Student: The target is Excise from Bippervirus: MTDTTATTSDPPEPELTARQAAAEFGVPQRVFQYAAQRGLIPNRRVGNAYLLNRSGCAAYATAYRSRRRDRAAS
The starting nanobody, numbered straight along its chain, is: EVQLVESGGGLVQAGGSLRLSCVASGISLRNSVNAWYRQPPGNERDWVATIAHDYPFYADSVKGRFTVSRDNAKNTLYLQMNSLEPEDTATYYCWDDDYKIWGQGTLVTVSS

Modelled complex:
């Protein structure tokens, strides 16, 4: 159970700003902003910025691209 | 017509379980981002769970108790709710992020 005990603290899930998520996953920044605002990606607010759970950004980006491809192909 | 229709709500005792369904018409939920939200009486609508592609995420208050899933063959989103508490009482709404639509909601009441 590495995620339960490992060290005195496991590092928290990596977090990204919407700008960082856009750069990493190649999806427009505004898409991550809206997803954070609606709670669709786990996030917390720090000042004027959202910090989004990285694995959530990855999953959201995959779905975003898959849905755009599916709609175009039909 | 594109729509989402929730069902499965009702009255249940604390500690009980309930499964909500959300049937989509006019769109496919495959590879979509879908979510459940809830609105407790007299309060704002709160996020509960998301399934993005096939990866689920949960609000801290429901982790370990609720499970979101999707049956693509039936074009249906599910929310399995276990170990229900009175604080889970709310109208539950289904959301599709591709079409930006809500269902009409289904009421869940958890009695102590």
């Amino acid at each position: 159970m590495t995620d339960t005990t490992a060290t005195t603290s496991d590092p928290p899930e990596p977090e990204l700003t919407a700008r960082q998520a856009a750069a990493e996953f190649g999806v427009p920044q505004r898409v991550f902003q809206y997803a954070a605002q609606r709670g669709l990606i786990p996030n917390r607010r720090v000042g004027n910025a959202y910090l989004l759970n990285r694995s959530g950004c990855a999953a959201y980006a995959t779905a975003y691209r898959s849905r755009r491809r599916d709609r175009a192909a039909s | 017509e594109v729509q989402l229709v929730e069902s499965g709500g009702g009255l249940v005792q604390a500690g009980g379980s309930l499964r909500l369904s959300c049937v989509a018409s006019g769109i496919s939920l495959r590879n979509s981002v879908n979510a459940w939200y809830r609105q407790p009486p007299g309060n704002e609508r709160d996020w509960v769970a998301t399934i993005a592609h096939d990866y689920p995420f949960y609000a801290d208050s429901v982790k370990g108790r609720f499970t979101v899933s999707r049956d693509n063959a039936k074009n249906t989103l599910y929310l399995q709710m276990n170990s229900l508490e009175p604080e889970d009482t709310a109208t539950y709404y289904c959301w599709d992020d591709d079409y930006k639509i809500w269902g009409q909601g289904t009421l869940v009441t958890v009695s102590s």
All structures and outcomes here are computed, not measured, so real binding may differ.

Student: The first design puts threonine in place of Ser32 and lysine in place of Val33, both in CDR1, and tyrosine in place of Phe57 in CDR2. Do these swaps weaken binding?

Tutor: Yes, the predictions say they do, so the template stays as it is. In the template, Val33 packs against the target's Tyr60, and Phe57 lies against Pro42, Ser55, Gly56 and Ala59. The model finds no reliable placement for the new side chains. Lysine's charge may suit Val33's greasy spot poorly, but the three swaps come together, so none can be blamed.

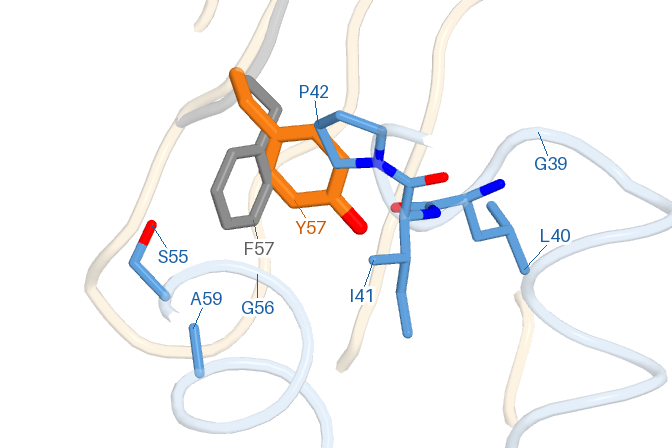
Tyrosine (orange) in place of Phe57 (gray), laid onto the earlier design's pose, with target residues including Pro42, Gly56 and Ala59 in blue. Throughout, dashed lines are the polar contacts of just the one model drawn; the text follows the consensus of the predictions, so the two can differ.

Student: Next, leucine in place of Asp97 in CDR3. Which is predicted to bind more tightly, this variant or the template?

Tutor: The template does. Its Asp97 hydrogen-bonds to the target's Tyr60 and also packs on Leu40. With leucine the pose is no longer dependable. This swap stands alone, so the loss belongs to it; a likely reason is that leucine's side chain cannot hydrogen-bond.

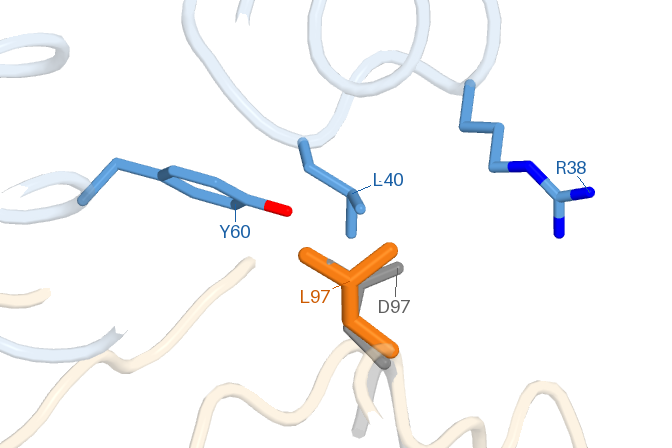
Leucine in place of Asp97, laid onto the earlier design's pose, with target residues Arg38, Leu40 and Tyr60.

Student: Does lysine in place of Ser28, in CDR1, confer improved recognition of the target?

Tutor: No; predicted recognition is essentially unaffected, and the template is kept. Ser28 only grazes the target's Arg67, and Lys28 makes no lasting contact at all. Probably there is little here to lose.

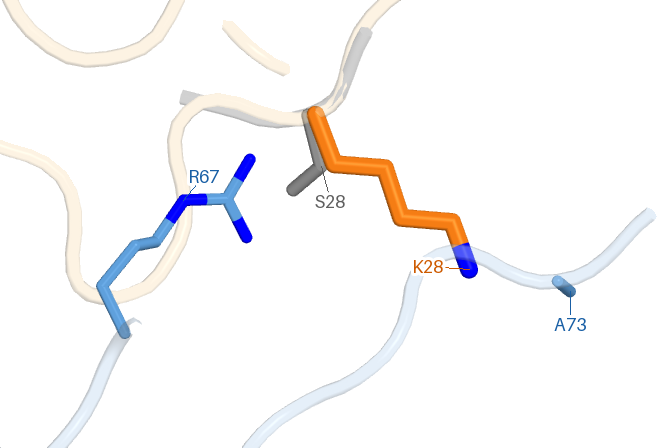
Lysine in place of Ser28, with target residues Arg67 and Ala73.

Student: Now isoleucine in place of Pro56 and tyrosine in place of Phe57, both in CDR2, with leucine in place of Asp98 in CDR3. Do they weaken binding?

Tutor: No, they are predicted to strengthen it, and all three carry forward into the template. Tyr57 hydrogen-bonds to the target's backbone at Gly39, Leu40 and Ile41, which phenylalanine's side chain cannot do, and packs on Leu40, Ile41 and Pro42. Leu98 gives up Asp98's salt bridge with Arg67 but still packs on that residue. Position 56 touches nothing before or after. Tyr57's new bonds may explain the gain, though no single swap is isolated.

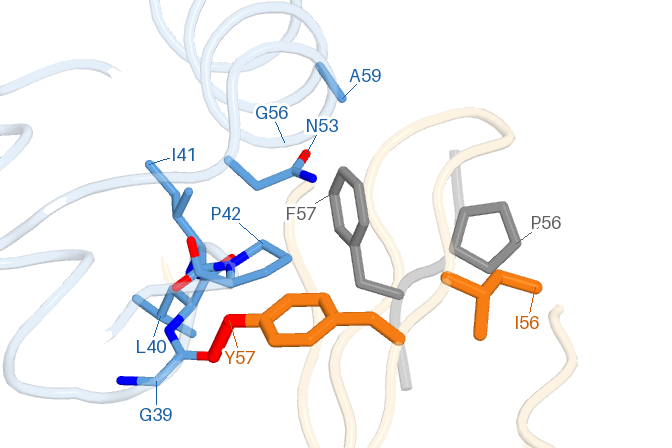
Tyrosine in place of Phe57 and isoleucine in place of Pro56, with target residues including Leu40, Ile41 and Pro42.

Student: From that template, take arginine in place of Tyr57 in CDR2, with asparagine in place of Asp97 and phenylalanine in place of Tyr99 in CDR3. Which binds more tightly?

Tutor: The template, by a large predicted margin. There, Tyr57 holds the target's 39–42 loop, while Asp97 hydrogen-bonds to Tyr34 and Tyr60. Tyr99 merely brushes Arg67. None of the replacements gets a trustworthy position. Asparagine lacks aspartate's charge and arginine adds one of its own, either of which could hurt, but the design doesn't separate them.

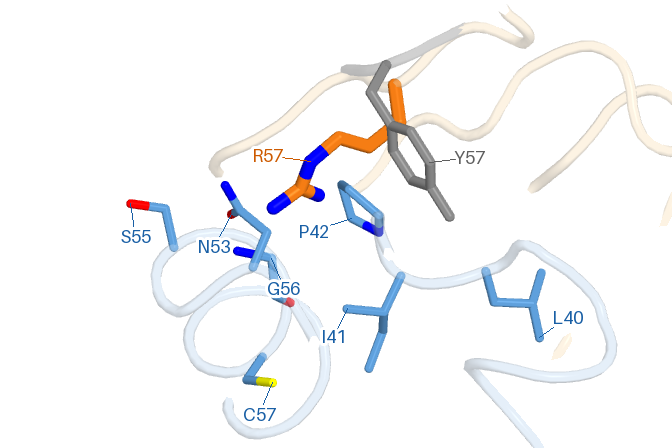
Arginine in place of Tyr57, laid onto the earlier design's pose, with target residues including Leu40, Ile41 and Pro42.

Student: Does phenylalanine in place of Tyr55 in CDR2, with tryptophan in place of Asp97 and threonine in place of Leu98 in CDR3, confer improved recognition?

Tutor: No, predicted recognition worsens greatly, and the template stands. Tyr55 packs on the target's Pro42, Ser55, Gly56 and Ala59 and hydrogen-bonds to Asn53; Leu98 packs on Arg67. Once again the modelled pose is too uncertain to read. Phe55 loses the hydroxyl and Trp97 the charge, so several contacts are at risk at once.

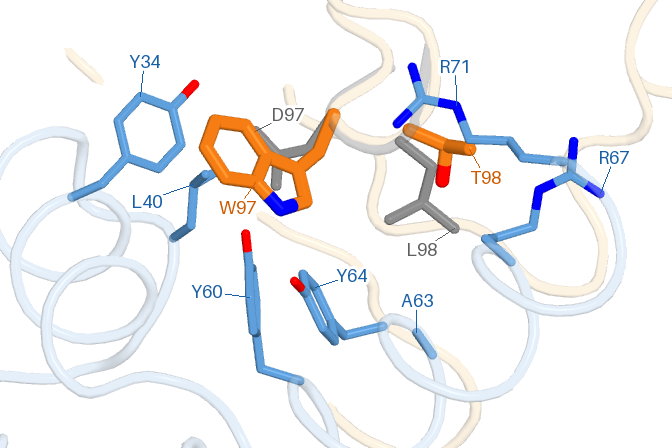
Tryptophan in place of Asp97 and threonine in place of Leu98, laid onto the earlier design's pose, with target residues including Tyr34, Tyr60 and Arg67.

Student: Do phenylalanine in place of Tyr57, tyrosine in place of Asp97 and phenylalanine in place of Tyr99 weaken binding?

Tutor: Yes, severely, according to the predictions; the template is unchanged. Phe57 cannot make Tyr57's hydrogen bonds to the loop backbone. Tyr97 can still hydrogen-bond, but it is far bulkier than aspartate and uncharged, which may not suit the place beside the target's Tyr34 and Tyr60. The model offers no firm pose to settle which matters more.

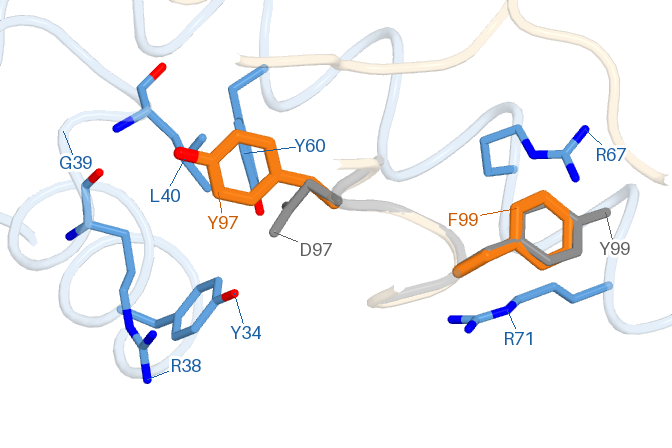
Tyrosine in place of Asp97 and phenylalanine in place of Tyr99, laid onto the earlier design's pose, with target residues including Tyr34, Tyr60 and Arg67.

Student: Compare histidine in place of Tyr57, on its own, with the template. Which binds more tightly?

Tutor: Neither; they look equivalent in the predictions, and the template keeps Tyr57. His57 still packs on the target's Pro42 but loses the hydrogen bonds to the loop and the packing on Leu40 and Ile41. The contacts don't explain why so much can go at no predicted cost.

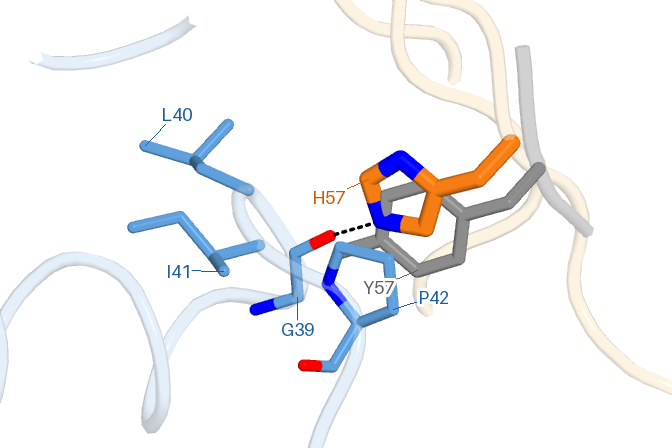
Histidine in place of Tyr57, with target residues Gly39, Leu40, Ile41 and Pro42.

Student: Does glutamine in place of Asn31 in CDR1, with methionine in place of Tyr57 and tyrosine in place of Asp97, confer improved recognition?

Tutor: No, recognition is predicted to be far worse, so nothing carries over. Asn31 has only a glancing contact with the target's Ala63, so it seems the least likely culprit. Met57 cannot replace tyrosine's hydrogen bonds, and Tyr97 removes the aspartate's charge. With no dependable pose, the blame stays shared.

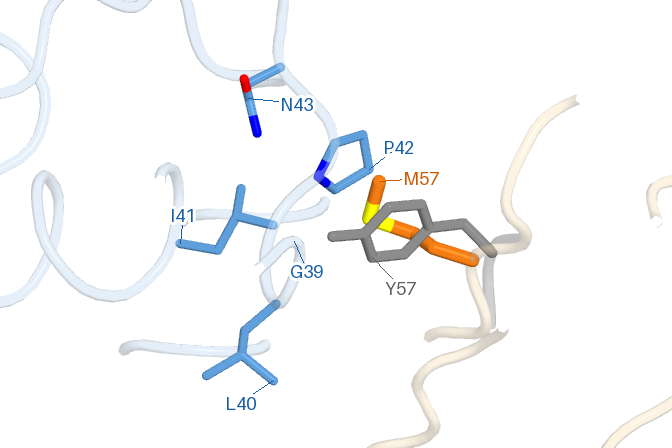
Methionine in place of Tyr57, laid onto the earlier design's pose, with target residues including Leu40, Ile41 and Pro42.

Student: Does leucine in place of His53, in CDR2, weaken binding?

Tutor: No, it is predicted to strengthen it, and Leu53 joins the template. His53 packs only on the target's Thr62, whereas Leu53 packs on Ala59, Thr62 and Ala63. The swap is alone, so the gain is its own, plausibly because a greasy side chain suits the two alanines.

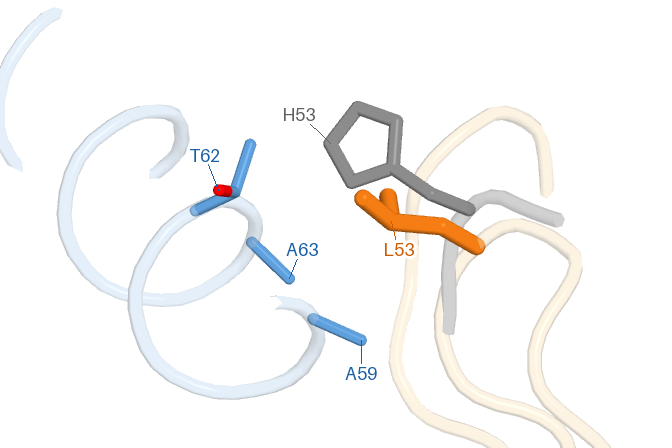
Leucine in place of His53, with target residues Ala59, Thr62 and Ala63.

Student: Compare tryptophan in place of Asp97, this time alone, with the template. Which binds more tightly?

Tutor: The template, again by a wide predicted margin. Asp97 bonds to the target's Tyr34 and Tyr60 and packs on Leu40; Trp97 yields no believable pose. Here the swap is isolated, so tryptophan itself is the problem, probably through its bulk and missing charge.

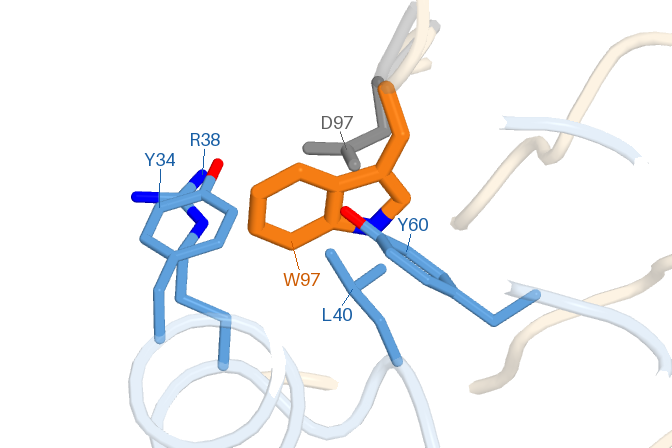
Tryptophan in place of Asp97, laid onto the earlier design's pose, with target residues including Tyr34, Leu40 and Tyr60.

Student: Do tyrosine in place of Leu53, phenylalanine in place of Tyr57 and glutamate in place of Tyr99 confer improved recognition?

Tutor: No, predicted recognition is much worse, and the template remains. Yet Glu99 forms a salt bridge with the target's Arg67 and Arg71, and Tyr53 gains a hydrogen bond to Ser66. Against that, Phe57 loses the loop hydrogen bonds, and neighboring Tyr55 lets go of Pro42, Asn53 and Gly56. The new polar contacts apparently don't make up for those losses.

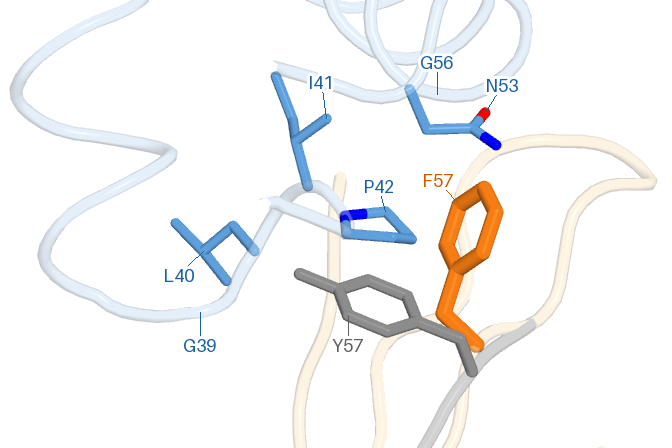
Phenylalanine in place of Tyr57, with target residues including Leu40, Ile41 and Pro42.

Student: Do three CDR2 swaps, arginine in place of Leu53, leucine in place of Tyr55 and leucine in place of Tyr57, weaken binding?

Tutor: Yes, the predicted loss is large. Leu53 packs on the target's alanines, and both tyrosines combine packing with hydrogen bonds. Arginine brings charge to the first spot, and leucine cannot hydrogen-bond at the other two. No clear pose emerges to rank these effects, and the template is retained.

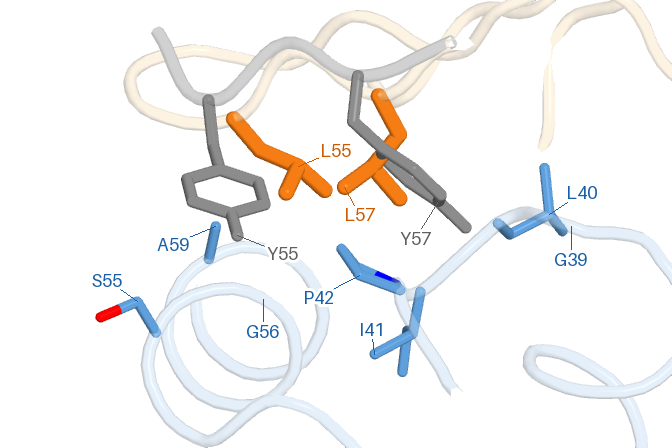
Leucine in place of Tyr55 and of Tyr57, laid onto the earlier design's pose, with target residues including Leu40, Pro42 and Ala59.

Student: Compare lysine in place of Ala35 in CDR1, methionine in place of Tyr57 and isoleucine in place of Asp97 with the template. Which binds more tightly?

Tutor: The template, which is predicted to be far stronger. Ala35 makes slight contact with the target's Leu40, while Tyr57 and Asp97 both supply hydrogen bonds that methionine and isoleucine cannot. That may account for much of the loss, but the model gives no secure pose and the swaps aren't separated.

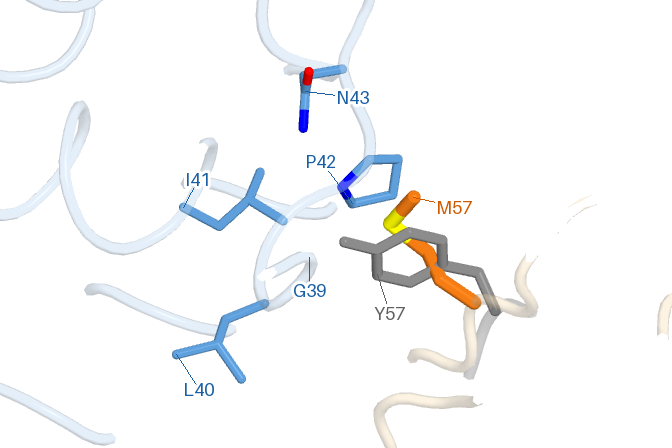
Methionine in place of Tyr57, laid onto the earlier design's pose, with target residues including Leu40, Ile41 and Pro42.

Student: Does aspartate in place of Tyr57, alone, confer improved recognition?

Tutor: No, it worsens recognition badly in the predictions, and Tyr57 stays. Tyrosine packs along the target's Gly39, Leu40, Ile41 and Pro42. Aspartate is small and charged, with no aromatic ring to cover that largely greasy stretch, which probably explains the loss. No confident placement is found for it.

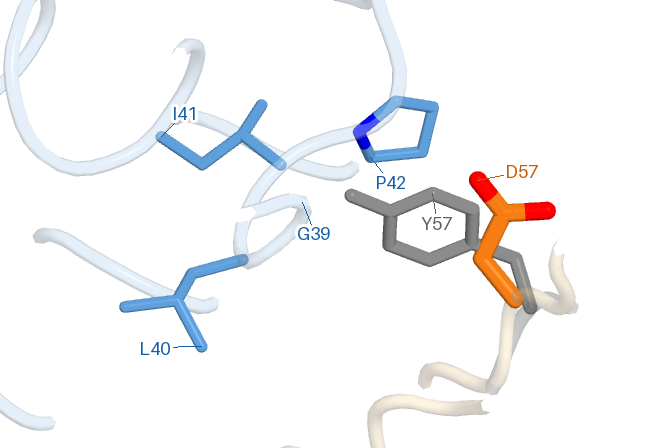
Aspartate in place of Tyr57, laid onto the earlier design's pose, with target residues Gly39, Leu40, Ile41 and Pro42.

Student: Do glycine in place of Asp54 and isoleucine in place of Tyr58, both in CDR2, and aspartate in place of Tyr99 in CDR3 weaken binding?

Tutor: No, they are predicted to strengthen it, and all three enter the template. Asp99 forms a salt bridge with the target's Arg67 and Arg71, where Tyr99 had no steady contact. Positions 54 and 58 touch nothing before or after, but Tyr55 now hydrogen-bonds to Leu40's backbone. Opposite charges make Asp99 a natural candidate for the gain, though the design doesn't isolate it.

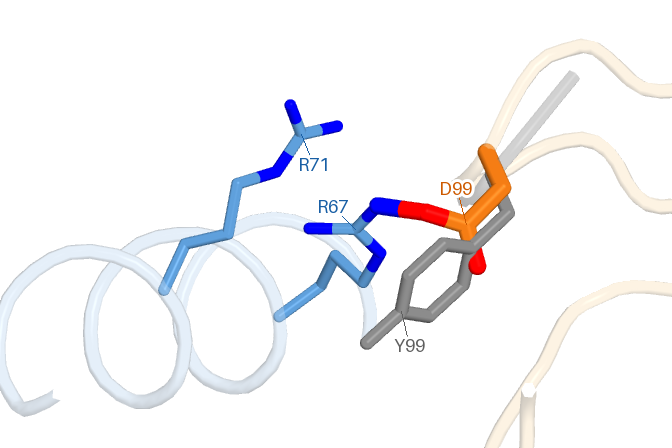
Aspartate in place of Tyr99, with target residues Arg67 and Arg71.

Student: Compare phenylalanine in place of Tyr55 and of Tyr57, plus serine in place of Leu98, with the template. Which binds more tightly?

Tutor: The template, by a large predicted margin. Its Tyr55 hydrogen-bonds to Leu40's backbone and its Tyr57 to Asn43's; neither phenylalanine can. Ser98 hydrogen-bonds to Arg67 but loses Leu98's packing on Ala63. The whole pose shifts too, so the damage can't be pinned on one swap.

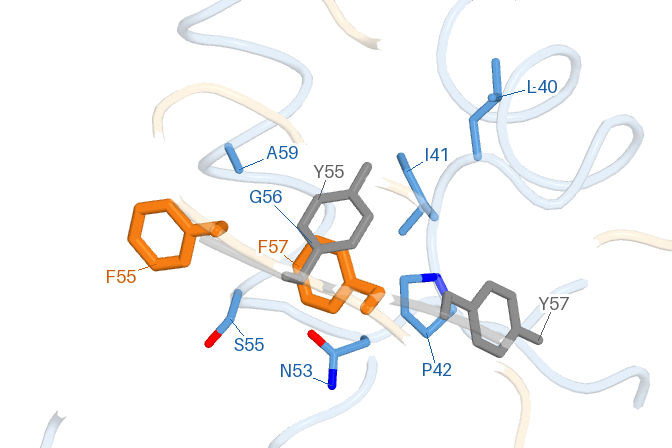
Phenylalanine in place of Tyr55 and of Tyr57, with target residues including Leu40, Pro42 and Ala59.

Student: So which design ends up best?

Tutor: The template carrying Leu53, Gly54, Ile56, Tyr57, Ile58, Leu98 and Asp99. It is predicted to bind far better than the start, with a confident modelled interface: EVQLVESGGGLVQAGGSLRLSCVASGISLRNSVNAWYRQPPGNERDWVATIALGYIYIADSVKGRFTVSRDNAKNTLYLQMNSLEPEDTATYYCWDDLDKIWGQGTLVTVSS

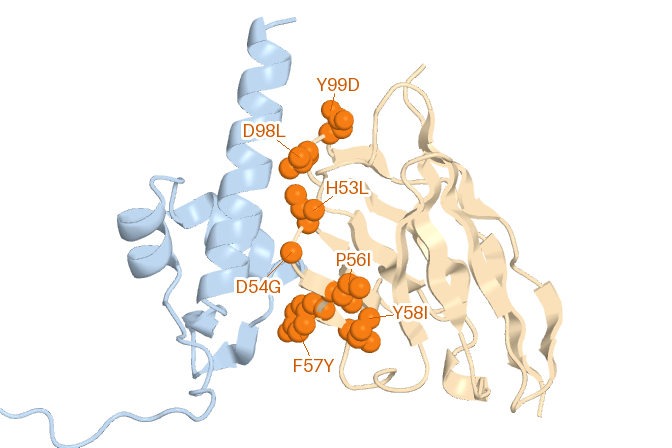
The whole final complex, with the target in pale blue, the binder in pale orange and the side chains that differ from the start as orange spheres.

Student: What does this target want from a binder?

Tutor: The predictions favor these features:

Asp97 should stay. It bonds to the target's Tyr34 and Tyr60, and leucine or tryptophan alone costs binding. Asparagine, tyrosine and isoleucine appear only in failed mixed designs.

Position 57 faces the 39–43 stretch and favors a tyrosine. Histidine is tolerated, and phenylalanine serves in the start, but aspartate alone fails badly. Arginine, methionine and leucine fail only in company, so their own effect is unproven.

Tyr55 is worth keeping for its packing and hydrogen bonding, though its replacements were never tested alone.

Position 53 wants a greasy side chain such as leucine against Ala59 and Ala63.

Near Arg67 and Arg71, an acidic residue at 99 looks useful but isn't enough by itself, since glutamate makes the same salt bridge in a failed design. Leucine at 98 fits the final pose, where it packs on Ala63 and Arg67 and its backbone bonds to both arginines.

Val33, Thr50 and the framework residues Tyr37 and Trp47 complete the contact with the target's Arg38–Leu40 stretch and Tyr60. Above all, avoid trading Asp97 for bulk or grease, or putting a negative charge at 57.